# Nanobody design against the Pam3 gp18 domain-containing protein

The target is the cyanophage baseplate Pam3 plug gp18 domain-containing protein from Bacillales.

Target sequence: MEYIDIEKDLIPYRFDISLAEEMYTLEVHYNADYDFFTVDLELNGEILAVGEKLVYGMPIFYDIQDNRFPKVPIIPYDESEQQTEVNWKTLSESVFLYVIDEEGENTG

Starting nanobody, numbered sequentially rather than by an antibody scheme: QLQLVESGGGLVQAGGSLRLSCTASGSYYDMGWFRQGPGKEREFVAVIYADNDKTYYVDSVKGRFTISRDNAKNTLYLQMNSLKSEDTAVYYCAAARSRYSGFRYWGKGTRVTVSS

Structure prediction before any mutation:
């Protein structure tokens, strides 16, 4: 499984990324008071989502009826299954944002 | 370190052609072209995947622009045909370290001006 690589030392930051054959912009934020991360999503300069929280095992943007959103699940997960939270200590250490490509094309 | 240097920009008449080049000094992964027109936000143009050379284009350039690369020269190309005034922009070469790491490495850009 391939994952979105987040550089914690750069947060907050934004970057362009190809998801399901569309070029999106993701912006990553961290709430130091409550130790969690959020993402904002843009397509072609249009804001589609703001403040989507990264929650362990929960796909972001899941089950959205808007066809402008990425059609691939993105799930914070620890493949070793030793962690169950997404926070400063775990993100990009053991917990990664995995992209699940339902067409079976994993390239790495 | 990955460094990206674009070249090949210039002034060209509408309907003409131009070929941009981007030379990288290190290992390539996914690479692409973005552009920023006058008074506009930067926009995606084309990408080529490192693993399988699959390509994708923004709709406005599909059929007119072709992205390609020459691994022996560590060089990415953008062949631009049937140019329109709307293609006037600074064109940037960009690279990612992996499919989902994001495009975080950027050249300084090369200017393309399409005169009507």
């Amino acid at each position: 499984m391939e994952y979105i690589d987040i550089e914690k030392d750069l947060i907050p930051y934004r970057f362009d990324i190809s998801l399901a054959e569309e070029m999106y912009t993701l912006e990553v934020h961290y709430n130091a008071d409550y130790d969690f991360f959020t993402v904002d999503l843009e397509l072609n300069g249009e804001i589609l989502a703001v403040g989507e929280k990264l929650v362990y095992g929960m796909p972001i943007f899941y089950d959205i009826q808007d066809n402008r959103f990425p059609k691939v699940p993105i799930i914070p997960y620890d493949e070793s299954e030793q962690q169950t939270e997404v926070n400063w200590k775990t993100l990009s250490e053991s917990v990664f944002l995995y992209v699940i490509d339902e067409e079976g094309e994993n390239t790495g | 370190q990955l460094q990206l240097v674009e070249s090949g920009g210039g002034l060209v008449q509408a309907g003409g052609s131009l070929r941009l080049s981007c030379t990288a000094s290190g290992s390539y992964y996914d690479m692409g072209w973005f552009r920023q027109g006058p008074g506009k936000e930067r926009e995606f143009v084309a990408v080529i995947y490192a693993d399988n050379d699959k390509t994708y284009y923004v709709d406005s350039v599909k059929g007119r622009f072709t992205i390609s690369r020459d691994n022996a020269k560590n060089t990415l190309y953008l062949q631009m045909n049937s140019l329109k005034s709307e293609d006037t922009a600074v064109y940037y070469c960009a690279a990612a370290r992996s499919r989902y790491s994001g495009f975080r490495y950027w050249g300084k850009g090369t200017r393309v001006t399409v005169s009507s």

All structures and changes in binding described here are computed predictions, not laboratory measurements.

## 1. R99Y

With R99Y, in the binder's CDR3 loop, predicted binding is much weaker than for the starting design, which remains the template. Arg99 only grazes target Glu2, and the mutant has no reliable pose. So light a contact does not explain the loss, though a positive charge may suit these acidic surroundings better than a bulky ring.

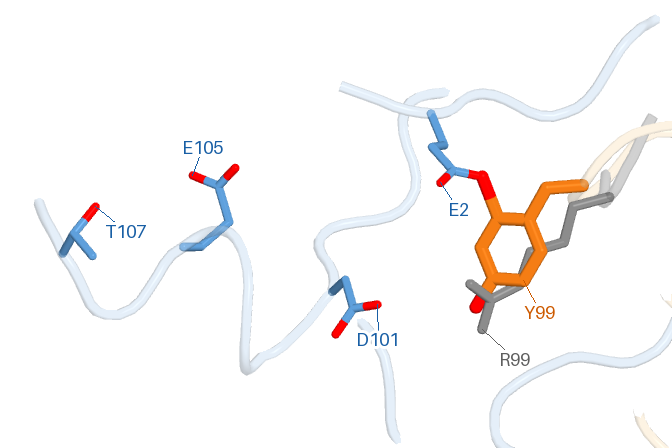
R99Y, with the old side chain in gray, the new one in orange, and target Glu2, Asp101, Glu105 and Thr107 in blue. Each close-up shows one of several predicted models, with close polar atoms joined by dashes; the discussion ignores those that don't recur across predictions.

## 2. D51S and Y100N

Together, D51S in CDR2 and Y100N in CDR3 are predicted to destabilize the complex greatly. Binder Asp51 has no consistent partner. Tyr100, however, lies against target Glu2, Ile4, Ile17, Leu19 and Val99, and its backbone hydrogen-bonds to that of Asp5. The mutant cannot be placed with confidence. Small, polar asparagine probably covers this largely hydrophobic patch poorly, although the two effects are not separated.

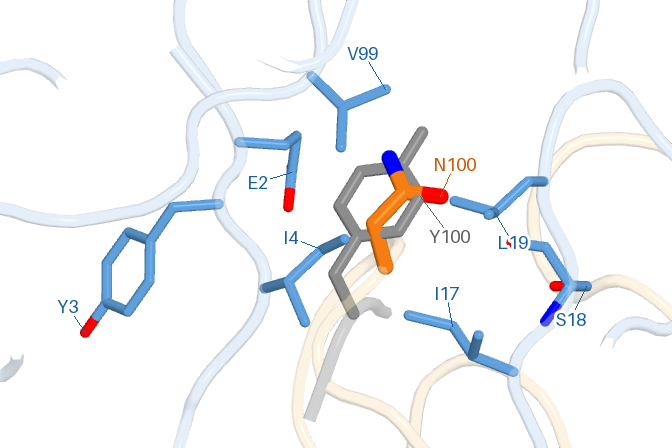
Y100N among target Glu2, Ile4, Ile17, Leu19 and Val99.

## 3. F103V

The CDR3 replacement F103V makes predicted binding much weaker. Binder Phe103 forms a main-chain hydrogen bond with Asp16, on a target strand, and rests against Asp16 and Met23. With valine, no dependable pose emerges. Valine retains the backbone groups, so the likely problem is a short, branched side chain that cannot cover the same surface as the ring.

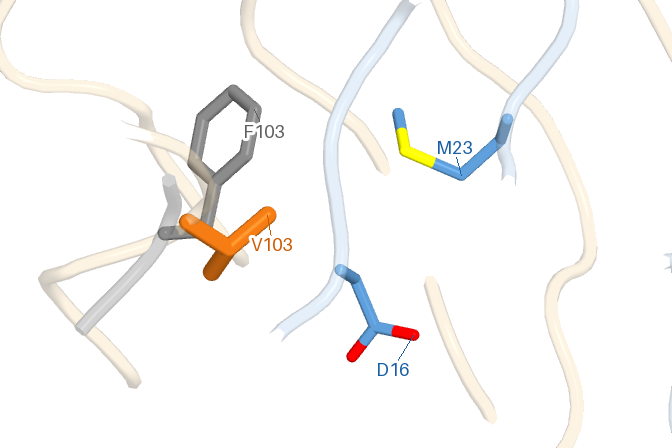
F103V beside target Asp16 and Met23.

## 4. G102I and R104Y

Combining G102I and R104Y in CDR3 is predicted to destabilize the complex severely. In the template, Gly102 brushes target Phe15 and Asp16, while Arg104 lies against Glu7 in a target loop and forms a salt bridge with it. The mutant's placement is uncertain. Tyrosine cannot supply that charge pair, and isoleucine may crowd the target strand; either could account for the loss.

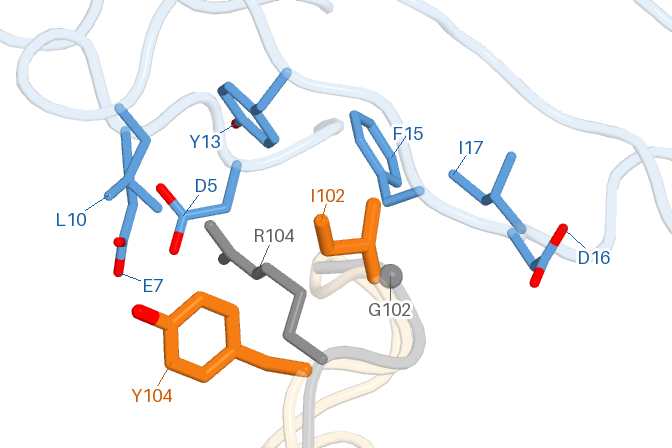
G102I and R104Y laid onto the template's pose, near target Asp5, Glu7, Phe15 and Asp16.

## 5. Y56D and Y100N

Predicted binding is much weaker when Y56D, at the edge of CDR2, accompanies Y100N. Binder Tyr56 touches target Glu21 and hydrogen-bonds to it, while Tyr100 covers the hydrophobic patch. The mutant lacks both rings and has no trustworthy pose. Aspartate could repel Glu21, but its cost cannot be distinguished from that of Y100N.

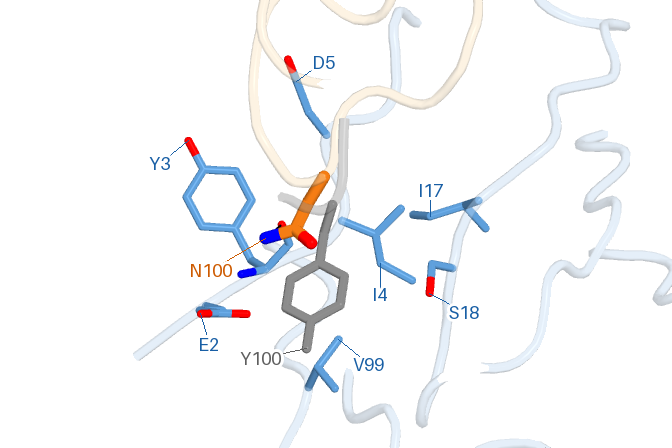
Y100N with target Glu2, Ile4, Asp5, Ile17 and Val99.

## 6. Y100W and F103L

The CDR3 pair Y100W and F103L is predicted to destabilize the complex greatly. The template's rings meet the target around Leu19 and Val99 and around Asp16 and Met23, respectively, whereas the mutant's contacts cannot be assigned. Both new side chains are hydrophobic, which suggests that size and shape also matter at one or both sites.

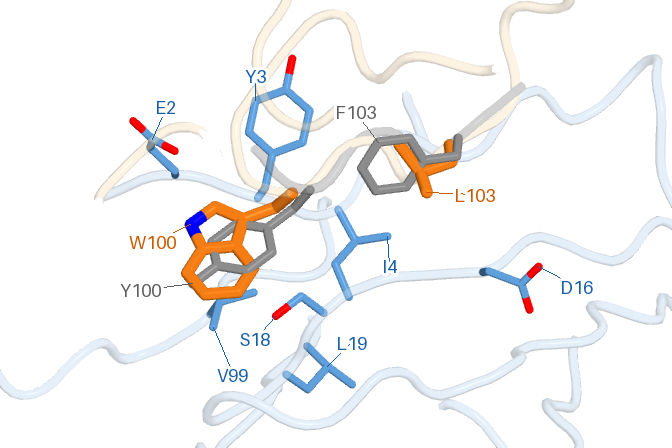
Y100W and F103L near target Ile4, Asp16, Leu19 and Val99.

## 7. R99N and R104Y

Replacing both CDR3 arginines, through R99N and R104Y, leaves predicted binding much weaker. Arg99's glancing contact with target Glu2 and Arg104's salt bridge with Glu7 give way to an unresolved pose. Removing positive charge opposite an acidic surface is a plausible cause, though neither replacement is isolated.

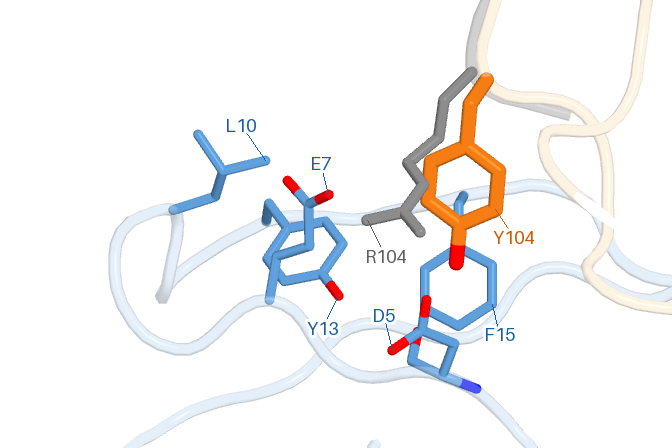
R104Y superimposed on the template's pose, with target Asp5, Glu7, Leu10, Tyr13 and Phe15.

## 8. Y49Q and D51G

With Y49Q and D51G in CDR2, predicted binding is stronger, and this mutant becomes the template. Binder Tyr49 hydrogen-bonds to target Ser18, which Gln49 only skims; position 51 has no lasting contact before or after. The gains are nearby: binder Tyr56 now hydrogen-bonds to Ser18, and binder Lys54 settles against target Glu21. A slimmer residue at 49, a more flexible backbone at 51, or both may let these neighbours fit better.

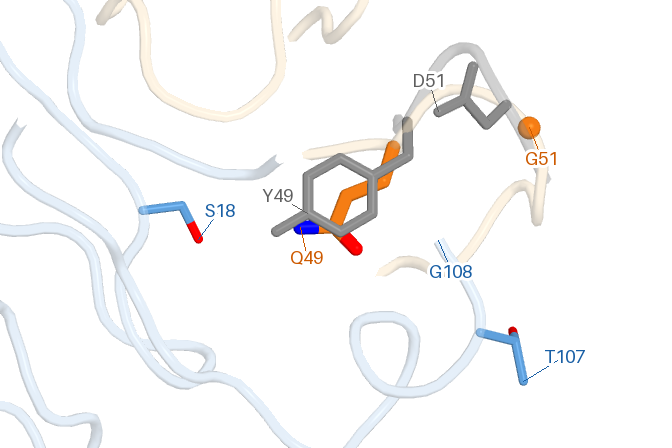
Y49Q and D51G with target Ser18, Thr107 and Gly108.

## 9. Y100L

On the new template, Y100L alone makes predicted binding much weaker. Leu100 keeps the backbone hydrogen bond with target Asp5 and still meets Glu2, Tyr3, Ile17 and Val99, but no longer reaches Ile4 or Leu19. A new salt bridge from binder Arg99 to target Glu2 does not compensate. The patch appears to favor tyrosine's length and flat ring over a side chain that is merely hydrophobic.

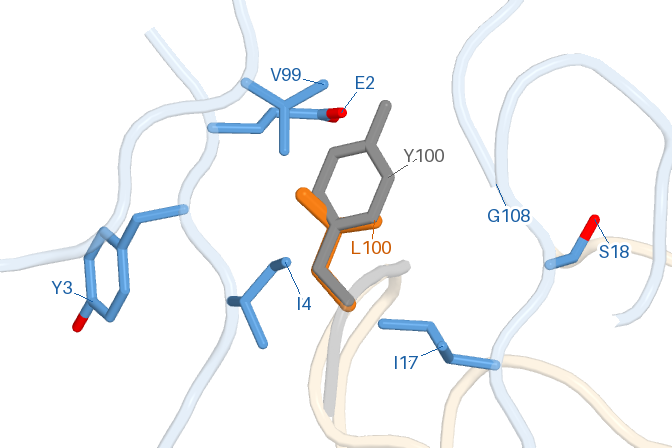
Y100L among target Glu2, Tyr3, Ile4, Ile17 and Val99.

## 10. R99K and Y100N

The adjacent replacements R99K and Y100N are predicted to destabilize the complex severely. In the template, Arg99 hardly meets target Glu2, while Tyr100 is extensively engaged; the mutant has no convincing pose. Since lysine preserves the charge, losing the tyrosine ring is the likelier cause.

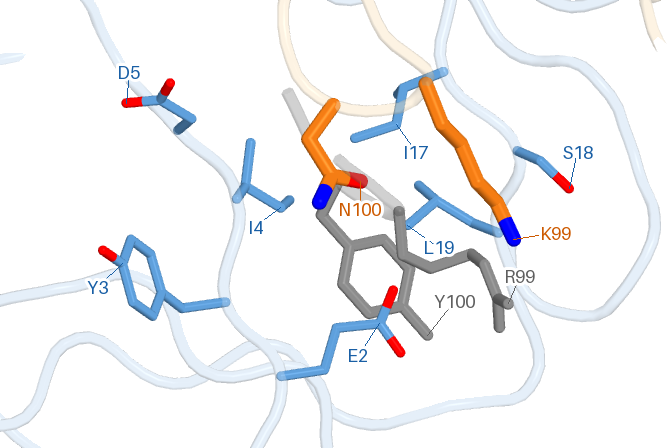
R99K and Y100N near target Glu2, Ile4, Asp5, Ile17 and Leu19.

## 11. S98G

S98G leaves predicted binding essentially unchanged, and the template keeps its serine. Neither residue at this CDR3 position holds a contact with the target, which may be why removing the side chain matters so little.

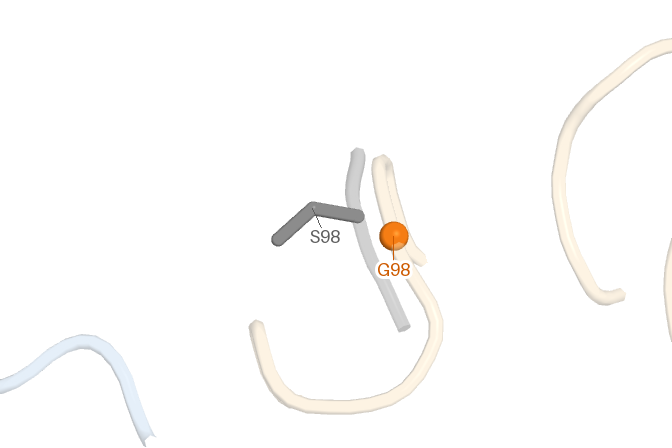
S98G, with no target residue close enough to be drawn.

## 12. D30H and R99K

D30H in CDR1 and R99K in CDR3 are together predicted to stabilize the complex, and both enter the template. Binder His30 lightly touches target Ser18, where Asp30 has no regular partner. Lys99 trades arginine's marginal contact with target Glu2 for a salt bridge with target Asp101.

Binder Tyr100 also gains a hydrogen bond to Asp101, while giving up its contact with target Tyr3 and its backbone bond to Asp5. Binder Tyr56 now reaches target Met23. The bonds to Asp101 and the removal of a negative charge near an acidic target could both help, so neither replacement takes sole credit.

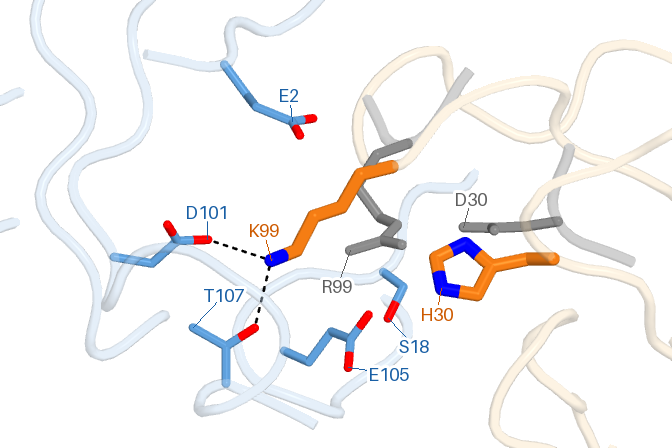
D30H and R99K with target Glu2, Ser18 and Asp101.

## 13. Y56M and Y100T

Predicted binding becomes much weaker with Y56M and Y100T. In the template, Tyr56 hydrogen-bonds to target Ser18 and lies along Glu21, Glu22 and Met23, while Tyr100 covers the hydrophobic patch and bonds to target Asp101. No reliable arrangement is found for the mutant. Methionine lacks the hydroxyl and threonine lacks the reach, so both sites may suffer.

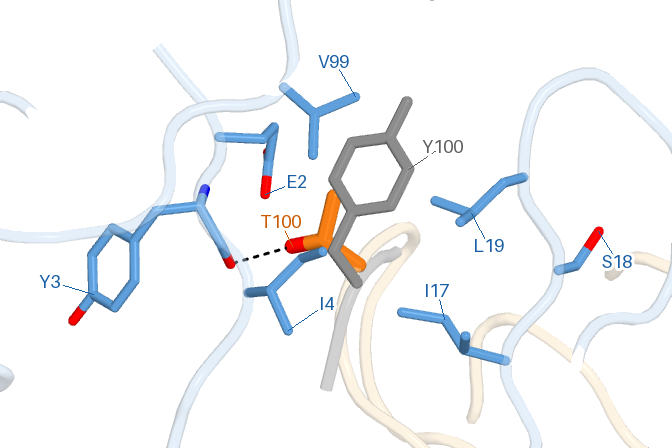
Y100T beside target Glu2, Ile4, Ile17, Leu19 and Val99.

## 14. Q49F and G102P

Q49F in CDR2 with G102P in CDR3 is predicted to destabilize the complex, so the template stands. Both new residues add contact: Phe49 meets target Ser18 and Glu21, where Gln49 now has no steady partner, and Pro102 rests on target Phe15.

Elsewhere, binder Tyr56 switches its hydrogen bond from target Ser18 to Glu22, and Tyr100 presses against target Asp101. In the binder's framework, Phe34 loses target Met23, and Arg42 loses its salt bridge with target Asp16. These losses may outweigh the local gains.

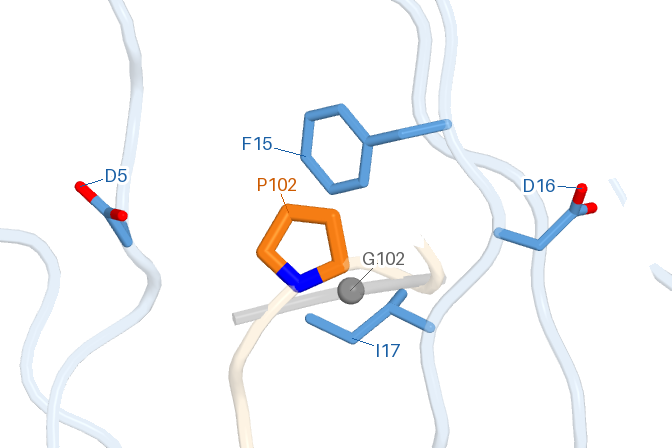
G102P near target Asp5, Phe15, Asp16 and Ile17.

## 15. G102P

With G102P alone, predicted binding is stronger, and the proline joins the template. Gly102 only brushes target Phe15, Asp16 and Ile17, whereas Pro102 sits against Phe15; binder Tyr100 loses its contact with target Ile4. Proline probably offers the Phe15 ring a nonpolar surface and may also stiffen CDR3.

This mutant differs from the previous one only at position 49, which identifies Q49F as the costly replacement there. With either tyrosine or phenylalanine at 49, binder Tyr56 lacks its bond to target Ser18, suggesting that a ring gets in its way.

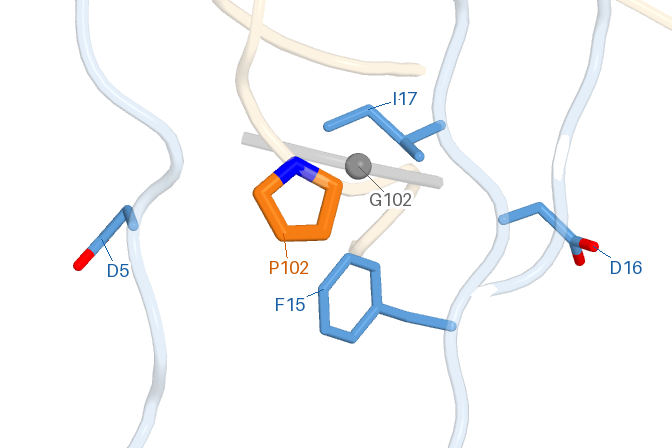
G102P alongside target Phe15, with Asp5, Asp16 and Ile17 also drawn.

## 16. H30Q and F103W

H30Q in CDR1 and F103W in CDR3 give weaker predicted binding and are not kept. His30 lies against target Ser18 in this template, but Gln30 scarcely reaches it. Trp103 preserves phenylalanine's contacts with target Asp16 and Met23, including the backbone bond, and adds contact with Ile17 and a hydrogen bond to Ser18.

However, binder Val47 loses target Met23, and binder Tyr56 loses both Glu22 and Met23. The larger ring may displace these neighbours, although the loss of histidine could also contribute.

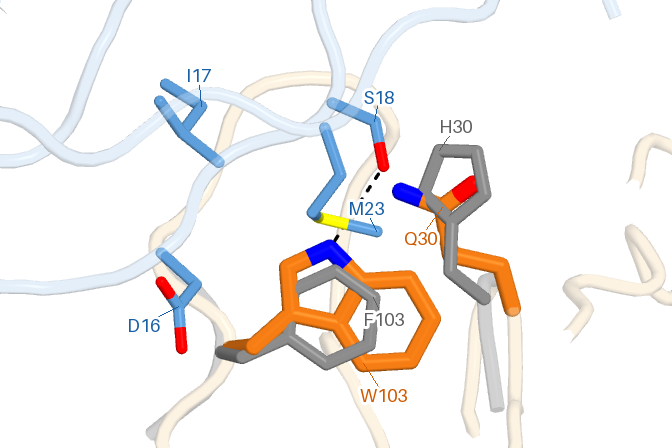
H30Q and F103W with target Asp16, Ile17, Ser18 and Met23.

## The final design

The best design is mutant 15, which carries D30H, Y49Q, D51G, R99K and G102P. Its predicted binding is much stronger than that of the starting nanobody, and its interface is modelled with confidence.

Final sequence: QLQLVESGGGLVQAGGSLRLSCTASGSYYHMGWFRQGPGKEREFVAVIQAGNDKTYYVDSVKGRFTISRDNAKNTLYLQMNSLKSEDTAVYYCAAARSKYSPFRYWGKGTRVTVSS

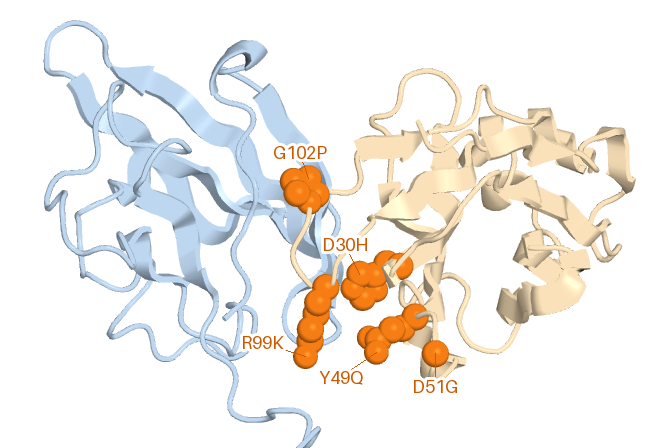
The final complex, with the target in pale blue, the binder in pale orange, and side chains that differ from the start as orange spheres.

## What this target wants from a binder

The predictions favor two aromatic anchors in CDR3, each supported by a single replacement. Tyr100 covers target Glu2, Leu19 and Val99 and hydrogen-bonds to Asp101. Phe103 pairs its backbone with target Asp16 and lies against Met23. Between them, proline at 102 suits target Phe15.

Around these anchors, the favored design meets the target's acidic residues with positive charge: binder Arg42 pairs with Asp16, Lys54 with Glu21, Lys99 with Asp101, and Arg104 with Asp5 and Glu7. Binder Phe34, Phe44, Val47 and Tyr56 give target Met23 a hydrophobic surround, while His30 and the hydrogen bond from Tyr56 engage target Ser18. These roles rest mostly on modelled contacts and paired replacements, so they are individually less certain.

The predictions argue against smaller side chains at binder positions 100 and 103, tyrosine at 99, and phenylalanine in place of Gln49. Tryptophan at either anchor, and the loss of Tyr56 or Arg104, also fare poorly, though only tested alongside other changes. Extra contact from a bulkier residue appears not to pay when it disturbs the binder's existing fit around target Ser18 and Met23.